The target was acyl carrier protein from the Terrabacteria group.

Target sequence: MDYALAIKSFLEDRFLVTFDEYITEDTDLFKAGVIESKGYLNILKFLQEDLDIEMTDEDLFLNVFVSLSSIIDFIEAKKVNS

Starting nanobody sequence: EVQLVESGGGLVQPGGSLTLSCAASGFTFSSWGMAWYRQAPGKKRELVAGIAFIGITGYMDSVKGRFTISRDNAKNSVYLQMNSLRAEDTAVYYCARKQSPSGTASQDNLSWGQGTLVTVSS

Modelled complex:
Amino acid sequence: MDYALAIKSFLEDRFLVTFDEYITEDTDLFKAGVIESKGYLNILKFLQEDLDIEMTDEDLFLNVFVSLSSIIDFIEAKKVNS
Amino acid sequence: EVQLVESGGGLVQPGGSLTLSCAASGFTFSSWGMAWYRQAPGKKRELVAGIAFIGITGYMDSVKGRFTISRDNAKNSVYLQMNSLRAEDTAVYYCARKQSPSGTASQDNLSWGQGTLVTVSS
């Protein structure tokens, strides 16, 4: 499964964004106003339920999942360890 | 430079209460999740409570209903209200933040304060 494409497509469809020169994969989507608290919870649910990414309590509280790149980096770190 | 400074520890009797504080500096506090960990002598450091940057909280089972984590972004501070303290709560308590946005939140990837000692004894 191409997790990077899956999460990118989810973000574009859910939050009605297109990643481009203005909203990049490094853009903080929360500060940009694209994501709010419910949207963040939907991202967590997608990672756990649709992508089967195992998340510890530390991951849930301490991770900063506000850009496409940070989410991809997290997924890749989990895949290397699994 | 990221700095985390815990305070508020002390000696307290069982059933008592303490409020721990963690003063943060060197980063945009409101953009980061924070957690309290504790380490008793001879034990591994363990997560006690966490608070995400969006304000969602969680607790280890043994402290649920007794401890409350909160944050004040205007004061760059996170707090742990500890009620109904027990002898097994005796430990050094640490405030923590992830070192960077990348990777997982394993303990090797956290920044730590120096800790504050809580002793619960008759």
């Amino acid at each position: 499964m191409d997790y990077a494409l899956a999460i990118k497509s989810f973000l574009e469809d859910r939050f009605l964004v297109t990643f481009d020169e203005y909203i990049t994969e490094d853009t903080d989507l929360f500060k940009a106003g694209v994501i709010e608290s419910k949207g963040y919870l939907n991202i967590l649910k997608f990672l756990q339920e649709d992508l089967d990414i195992e998340m510890t309590d530390e991951d849930l509280f301490l991770n900063v999942f506000v850009s496409l790149s940070s989410i991809i980096d997290f997924i890749e770190a989990k895949k290397v360890n699994s | 430079e990221v700095q985390l400074v815990e305070s508020g520890g002390g000696l307290v009797q069982p059933g008592g209460s303490l409020t721990l504080s963690c003063a943060a500096s060197g980063f945009t506090f409101s953009s980061w999740g924070m957690a309290w960990y504790r380490q008793a002598p001879g034990k591994k450091r363990e997560l006690v409570a966490g608070i995400a940057f969006i304000g969602i909280t969680g607790y280890m089972d043994s402290v649920k209903g007794r401890f409350t984590i909160s944050r004040d972004n205007a004061k760059n501070s996170v707090y742990l209200q500890m009620n109904s303290l027990r002898a097994e709560d005796t430990a050094v308590y640490y405030c923590a933040r992830k070192q960077s946005p990348s990777g997982t939140a394993s303990q090797d990837n956290l920044s730590w304060g120096q800790g504050t000692l809580v002793t619960v004894s008759s």

All structures and effects on binding described here were computed, not measured.

## Mutant 1: T104L

In the starting design, the first running best, Thr104 of the binder's CDR3 loop lay against target residues Phe74, Ala77 and Lys78. Replacing it with leucine left computed binding about the same. Leucine kept these contacts and reached the target's Asn81, but the backbone hydrogen bond from binder Ala105 to target Asp59 was lost, perhaps offsetting the addition.

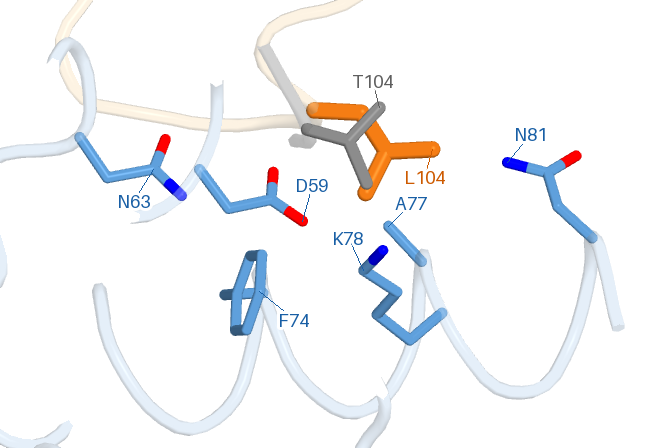
T104L, with the old side chain gray, the new one orange and target residues, including Phe74, Ala77, Lys78 and Asn81, blue. Dashes in these pictures mark polar contacts in a single prediction; the discussion ignores those that don't recur across predictions.

## Mutant 2: T57A

Thr57 in CDR2, which only grazed the target's Phe61, became alanine. The predicted effect was neutral. Alanine was equally peripheral, suggesting that the threonine contributed little, although binder Ile54 lost contact with target Tyr40.

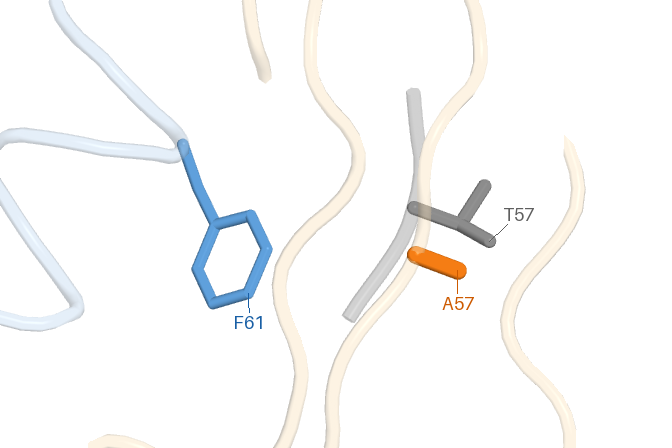
T57A beside target Phe61.

## Mutant 3: G33P

Proline replaced Gly33 in CDR1, a residue in faint contact with target Phe61 and Leu62. The mutant ranked lower than the running best. Pro33 met target Leu62 and Val64, and binder Tyr37 also reached Leu62, so the contacts did not explain the loss. Proline's ring may have restricted a backbone that needed glycine's freedom.

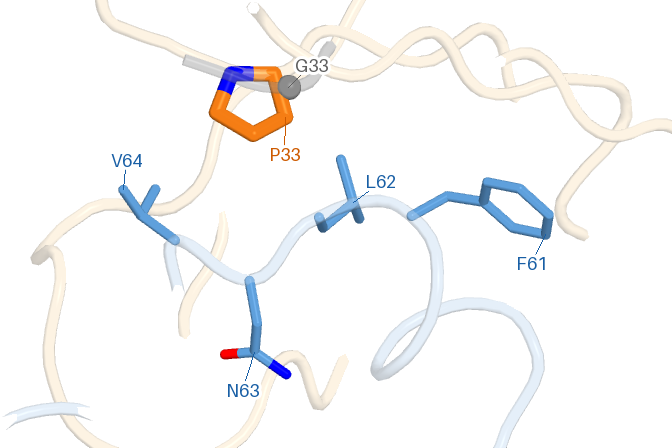
G33P with target Phe61, Leu62, Asn63 and Val64.

## Mutant 4: F53R

Phe53 in CDR2 sat against the target's Phe30, Tyr40 and Val66 and was changed to arginine. Predicted affinity hardly moved. Arginine retained Phe30 and Val66, gave up Tyr40 and formed a salt bridge with target Asp28, which plausibly compensated for the missing aromatic contact.

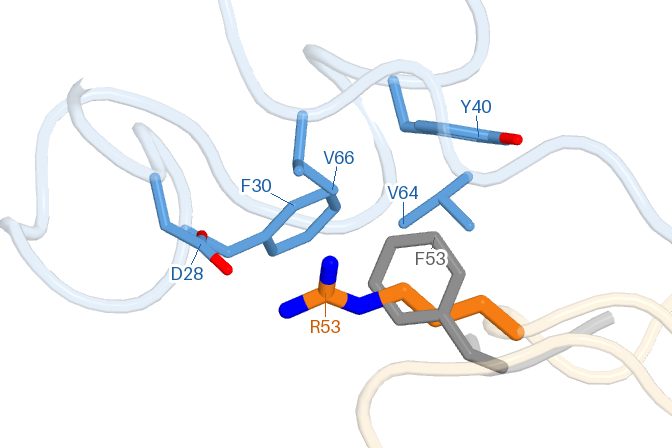
F53R with target Asp28, Phe30, Tyr40 and Val66.

## Mutant 5: F53M and I56V

Two CDR2 edits put methionine in place of Phe53, against the same target patch, and valine in place of Ile56, which touched target Leu41. Together they ranked level with the running best. Met53 preserved the contacts with target Phe30, Tyr40 and Val66, as a flexible nonpolar chain might, while the shorter Val56 lost Leu41 and merely brushed target Phe61.

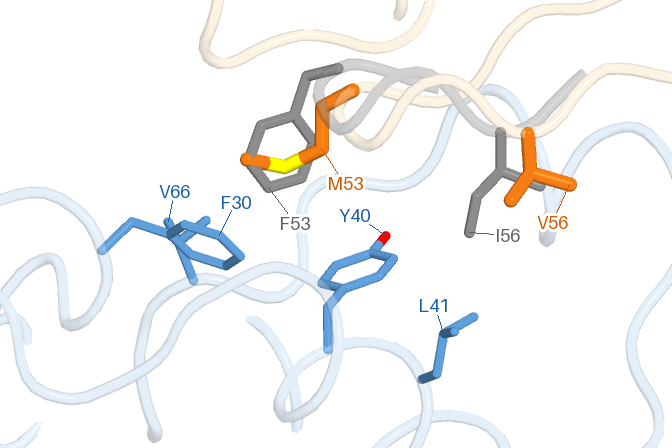
F53M and I56V with target Phe30, Tyr40, Leu41 and Val66.

## Mutant 6: I56F

Binder Ile56, resting on target Leu41, was next changed to phenylalanine. This edit was expected to enhance affinity, and the mutant became the running best. The ring spanned target Leu41, Leu44, Leu60 and Phe61, and the binder's framework residue Leu47 also gained contact with Phe61. The larger side chain probably covered a hydrophobic patch that isoleucine had reached only at its edge.

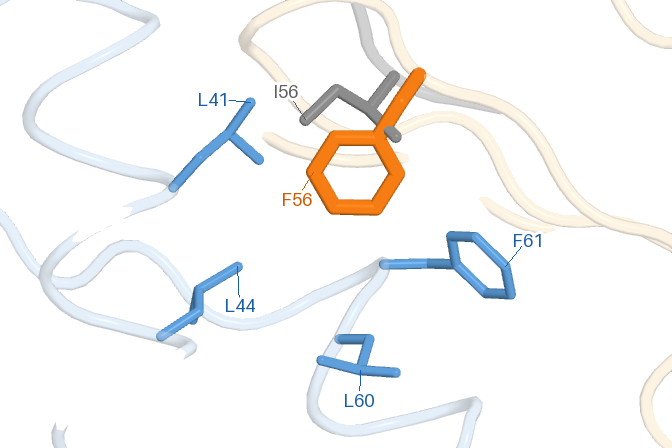
I56F with target Leu41, Leu44, Leu60 and Phe61.

## Mutant 7: S102R and T104A

In CDR3, arginine replaced Ser102, which hydrogen-bonded to target Asp73, and alanine replaced Thr104, which touched target Phe74, Ala77 and Lys78. Computed binding went up, and both edits were carried forward.

Arg102 formed salt bridges with target Asp26 and Asp73 and a hydrogen bond to Ser69, while Ala104 kept only Phe74. The backbones of binder Gly103 and Ala105 gained hydrogen bonds to target Asn63 as binder Lys98 lost its own. Binder Leu47 and Ala105 also drew away from target Phe61 and Leu62, respectively. Charge pairing and a resettled loop were both plausible causes, but neither edit was tested alone.

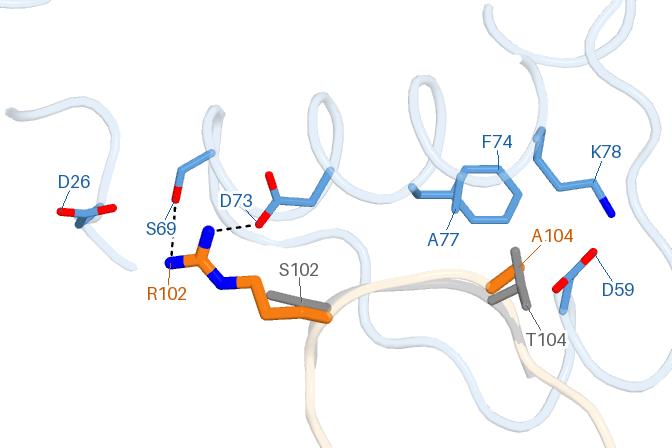
S102R and T104A with target Asp26, Ser69, Asp73 and Phe74.

## Mutant 8: F53R

Arginine was tried again at binder Phe53, which now touched target Phe30, Tyr40, Val64 and Val66. The result was a large predicted loss. Arg53 kept only Phe30 and made no salt bridge. Binder Trp32 gained target Val64, but binder Ile54 lost Phe30, and the CDR3 backbone bonds to target Asn63 disappeared. The earlier tolerance of arginine may have depended on compensation that was absent in this background.

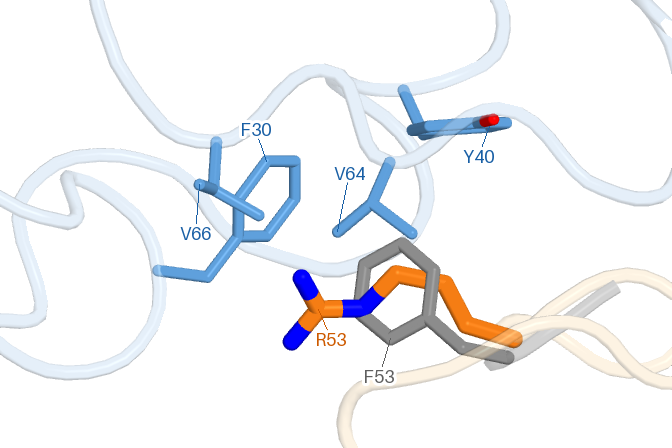
F53R with target Phe30, Tyr40, Val64 and Val66.

## Mutant 9: P101Y

Pro101 in CDR3, in marginal contact with target Ser70, became tyrosine. The predicted effect was positive, making this mutant the running best. Tyr101 lay against target Val64 and Val66, and the backbone of binder Gly103 gained a hydrogen bond to target Asp73. The ring probably helped by covering the two nonpolar valines, and removing proline may also have let the loop adjust.

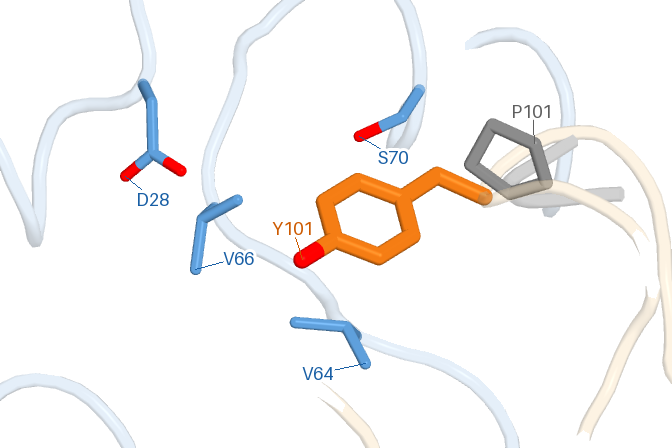
P101Y with target Val64, Val66 and Ser70.

## Mutant 10: Y101E

Glutamate then replaced binder Tyr101 over target Val64 and Val66. Computed binding went down. Glu101 lost both valines and only skimmed target Ser70, consistent with a nonpolar surface that suited a ring better than a charged group.

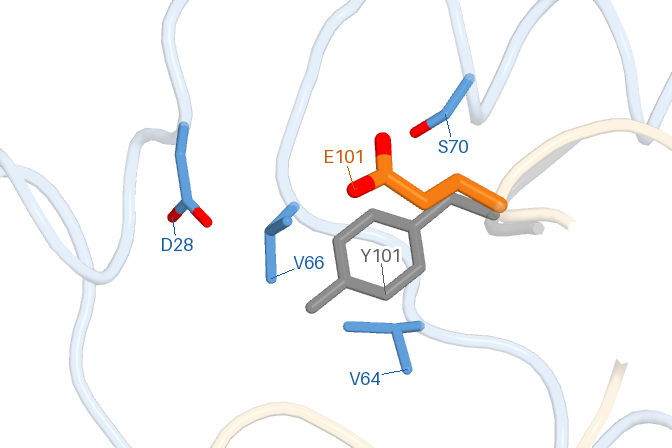
Y101E with target Asp28, Val64, Val66 and Ser70.

## Mutant 11: L110V

Leu110 in CDR3, which leaned on target Leu62, was shortened to valine. The mutant ranked far lower, and its complex could not be modelled reliably. Leucine's reach may have been needed to enclose Leu62, though there were no trustworthy contacts to confirm this.

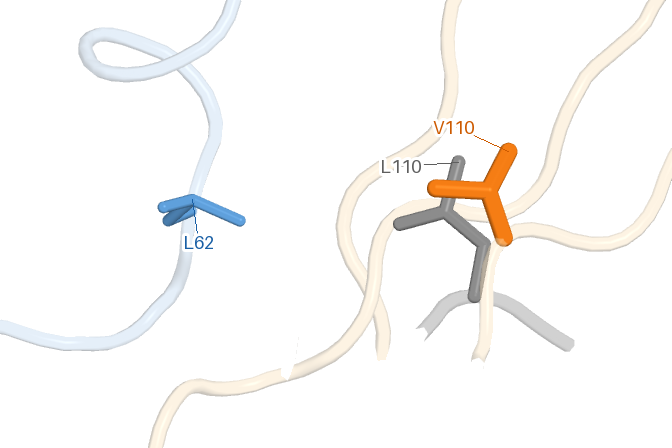
L110V beside target Leu62.

## Mutant 12: S31D and W32Y

In CDR1, Ser31 became aspartate and Trp32 became tyrosine; both had lightly touched target Val64, and Ser31 also target Lys31. No appreciable change in affinity was predicted. Asp31 formed a salt bridge with Lys31, while Tyr32 remained marginal. An ion pair at the rim may have done little more than repay the cost of displacing water.

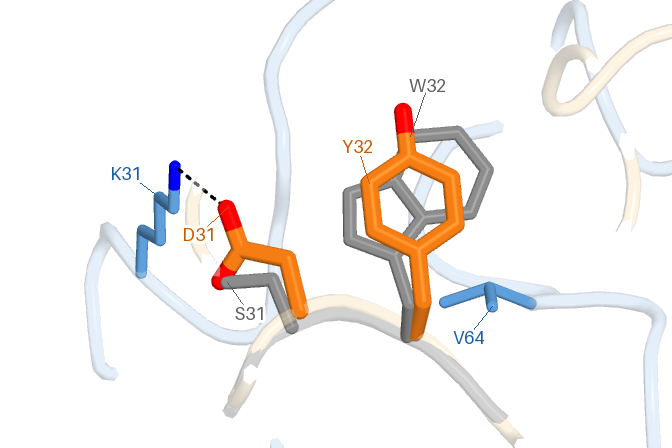
S31D and W32Y with target Lys31 and Val64.

## Mutant 13: A104Y

Binder Ala104, in contact with target Phe74, was enlarged to tyrosine. The mutant ranked alongside the running best and was not kept. Tyr104 added target Ala77, Lys78 and Asn81, hydrogen-bonding to the last, and binder Leu47 regained target Phe61. As with leucine earlier, extra contact along this helix seemed to be worth little.

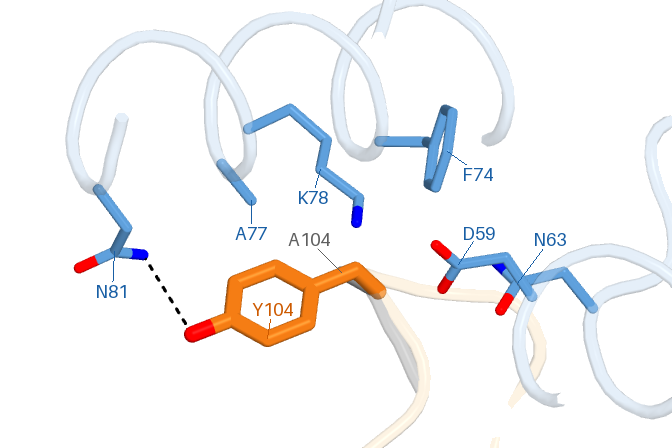
A104Y with target Phe74, Ala77, Lys78 and Asn81.

## Mutant 14: A96W

Tryptophan replaced Ala96, at the base of CDR3 and just within reach of target Leu62. The edit was expected to reduce affinity sharply. No dependable binding arrangement emerged, so the cause was uncertain, but the bulky indole may have found no room near Leu62.

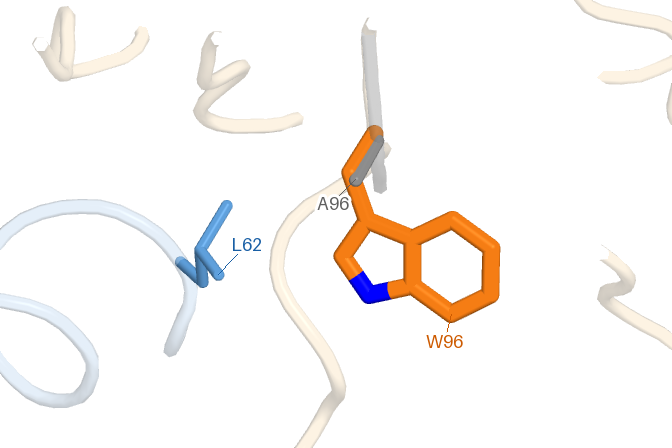
A96W, laid onto the earlier design's pose, beside target Leu62.

## Mutant 15: A52G

Ala52 in CDR2, which grazed target Leu60 and Phe61, became glycine. A predicted loss followed. Gly52 retained only faint contact with Phe61, a change too small to explain much; glycine may have loosened the loop carrying binder Phe53 and Phe56.

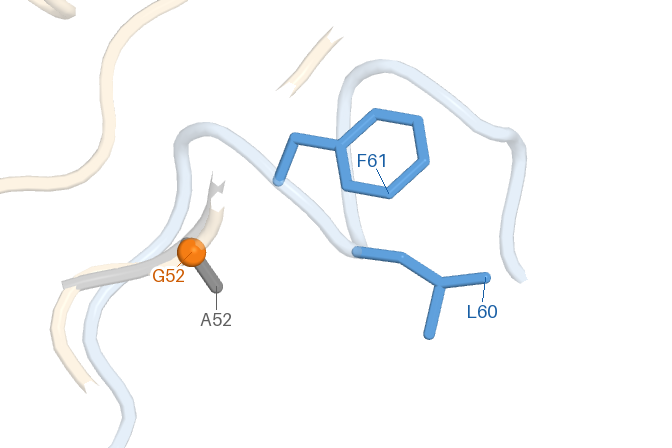
A52G with target Leu60 and Phe61.

## Mutant 16: T57L and G103H

Leucine replaced binder Thr57, at the fringe of target Phe61, and histidine replaced binder Gly103, whose backbone hydrogen-bonded to target Asn63 and Asp73. The predicted effect was strongly negative. Leu57 stayed peripheral and binder Leu47 regained Phe61, but His103 lost both bonds and only brushed target Asn63, Asp73, Phe74 and Ala77. Disruption of the CDR3 backbone was a likely cause, although the edits were not separated.

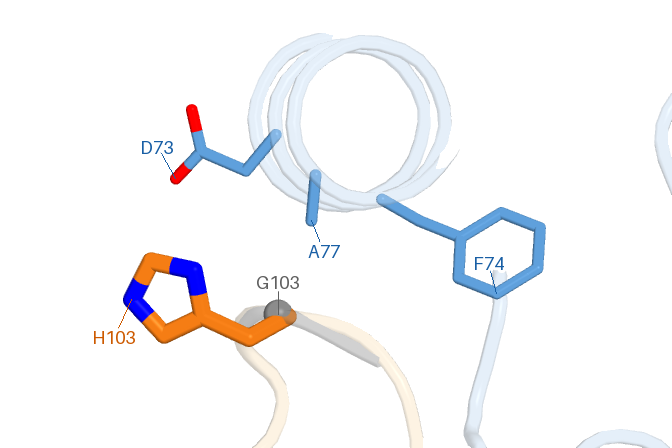
G103H with target Asp73, Phe74 and Ala77.

## Mutant 17: F56Y

Binder Phe56, set among target Leu41, Leu44, Leu60 and Phe61, became tyrosine. Computed binding held steady, and phenylalanine was retained. Tyr56 kept those partners and hydrogen-bonded to the Leu60 backbone, while binder Leu47 again reached Phe61. The ring common to both residues appeared to matter more than the hydroxyl.

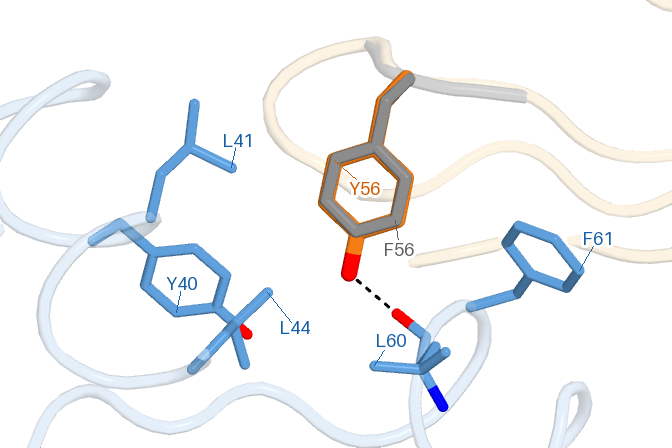
F56Y with target Leu41, Leu44, Leu60 and Phe61.

## Mutant 18: R102I

Binder Arg102, salt-bridged to target Asp73 in the running best, was changed to isoleucine. Computed binding went down steeply, and the nanobody could not be placed with confidence. Unlike serine or arginine, isoleucine offered the aspartate no polar partner, which may account for the loss.

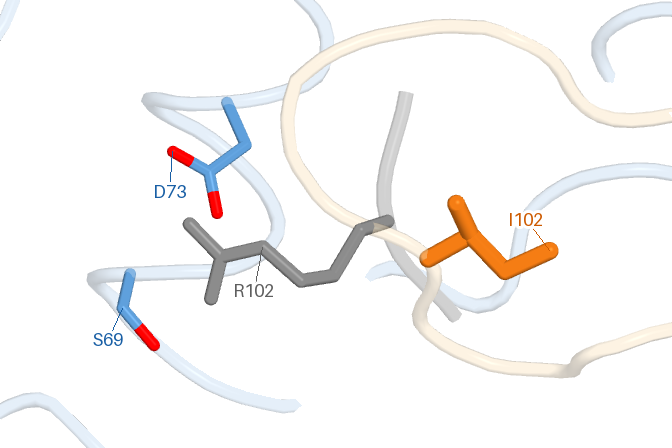
R102I with target Ser69 and Asp73.

## Mutant 19: Y101S and A104M

In CDR3, serine replaced Tyr101, which covered target Val64 and Val66, and methionine replaced Ala104, which touched target Phe74. The pair ranked lower. Ser101 left the valines and only grazed target Ser70, while Met104 added target Ala77, Lys78 and Asn81. Binder Arg102 regained its bonds to target Asp26 and Ser69, but binder Gly103 lost its bond to target Asp73. Earlier single edits pointed to the missing ring as the likelier cause, without proving it.

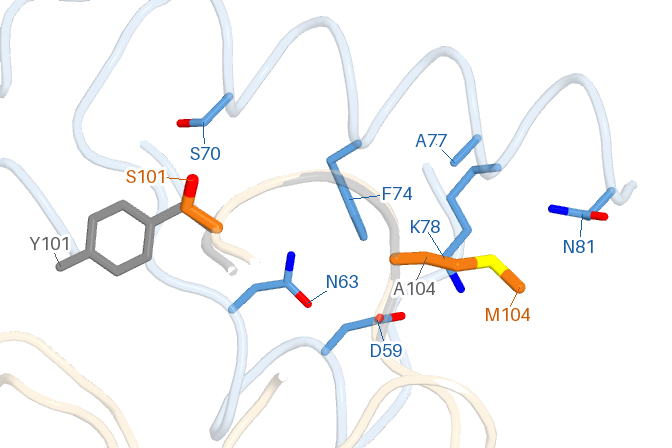
Y101S and A104M with target Ser70, Phe74, Ala77, Lys78 and Asn81.

## The final design

The best design overall was mutant 9, carrying I56F, P101Y, S102R and T104A. It ranked far higher than the start, and its interface was predicted with confidence.

Final sequence: EVQLVESGGGLVQPGGSLTLSCAASGFTFSSWGMAWYRQAPGKKRELVAGIAFIGFTGYMDSVKGRFTISRDNAKNSVYLQMNSLRAEDTAVYYCARKQSYRGAASQDNLSWGQGTLVTVSS

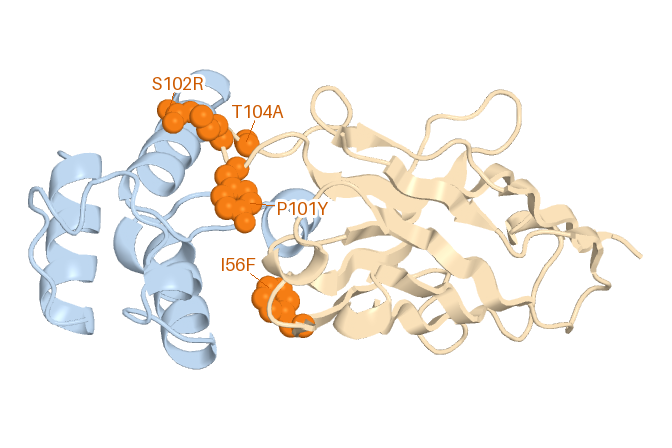
The final complex, with the target pale blue, the binder pale orange and side chains that differ from the start as orange spheres.

The predictions favored a binder that covered the target's nonpolar patches: phenylalanine or tyrosine at position 56 against Leu41, Leu44, Leu60 and Phe61, tyrosine at 101 over Val64 and Val66, and hydrophobic residues at 53 and 54 against Phe30 and Tyr40. Around target Leu62, they favored leucine at binder position 110 and a small residue at 96. The preferred polar contacts came from CDR3, with Arg102 paired to target Asp73 and the backbones of Gly103 and Ala105 together engaging target Asp59, Asn63 and Asp73.

Extra bulk at binder position 104 and a salt bridge from 31 brought no evident predicted gain. The models disfavored proline at 33, glycine at 52, uncompensated arginine at 53, tryptophan at 96, loss of the ring at 101, isoleucine at 102, valine at 110 and, less certainly, a bulky side chain at 103.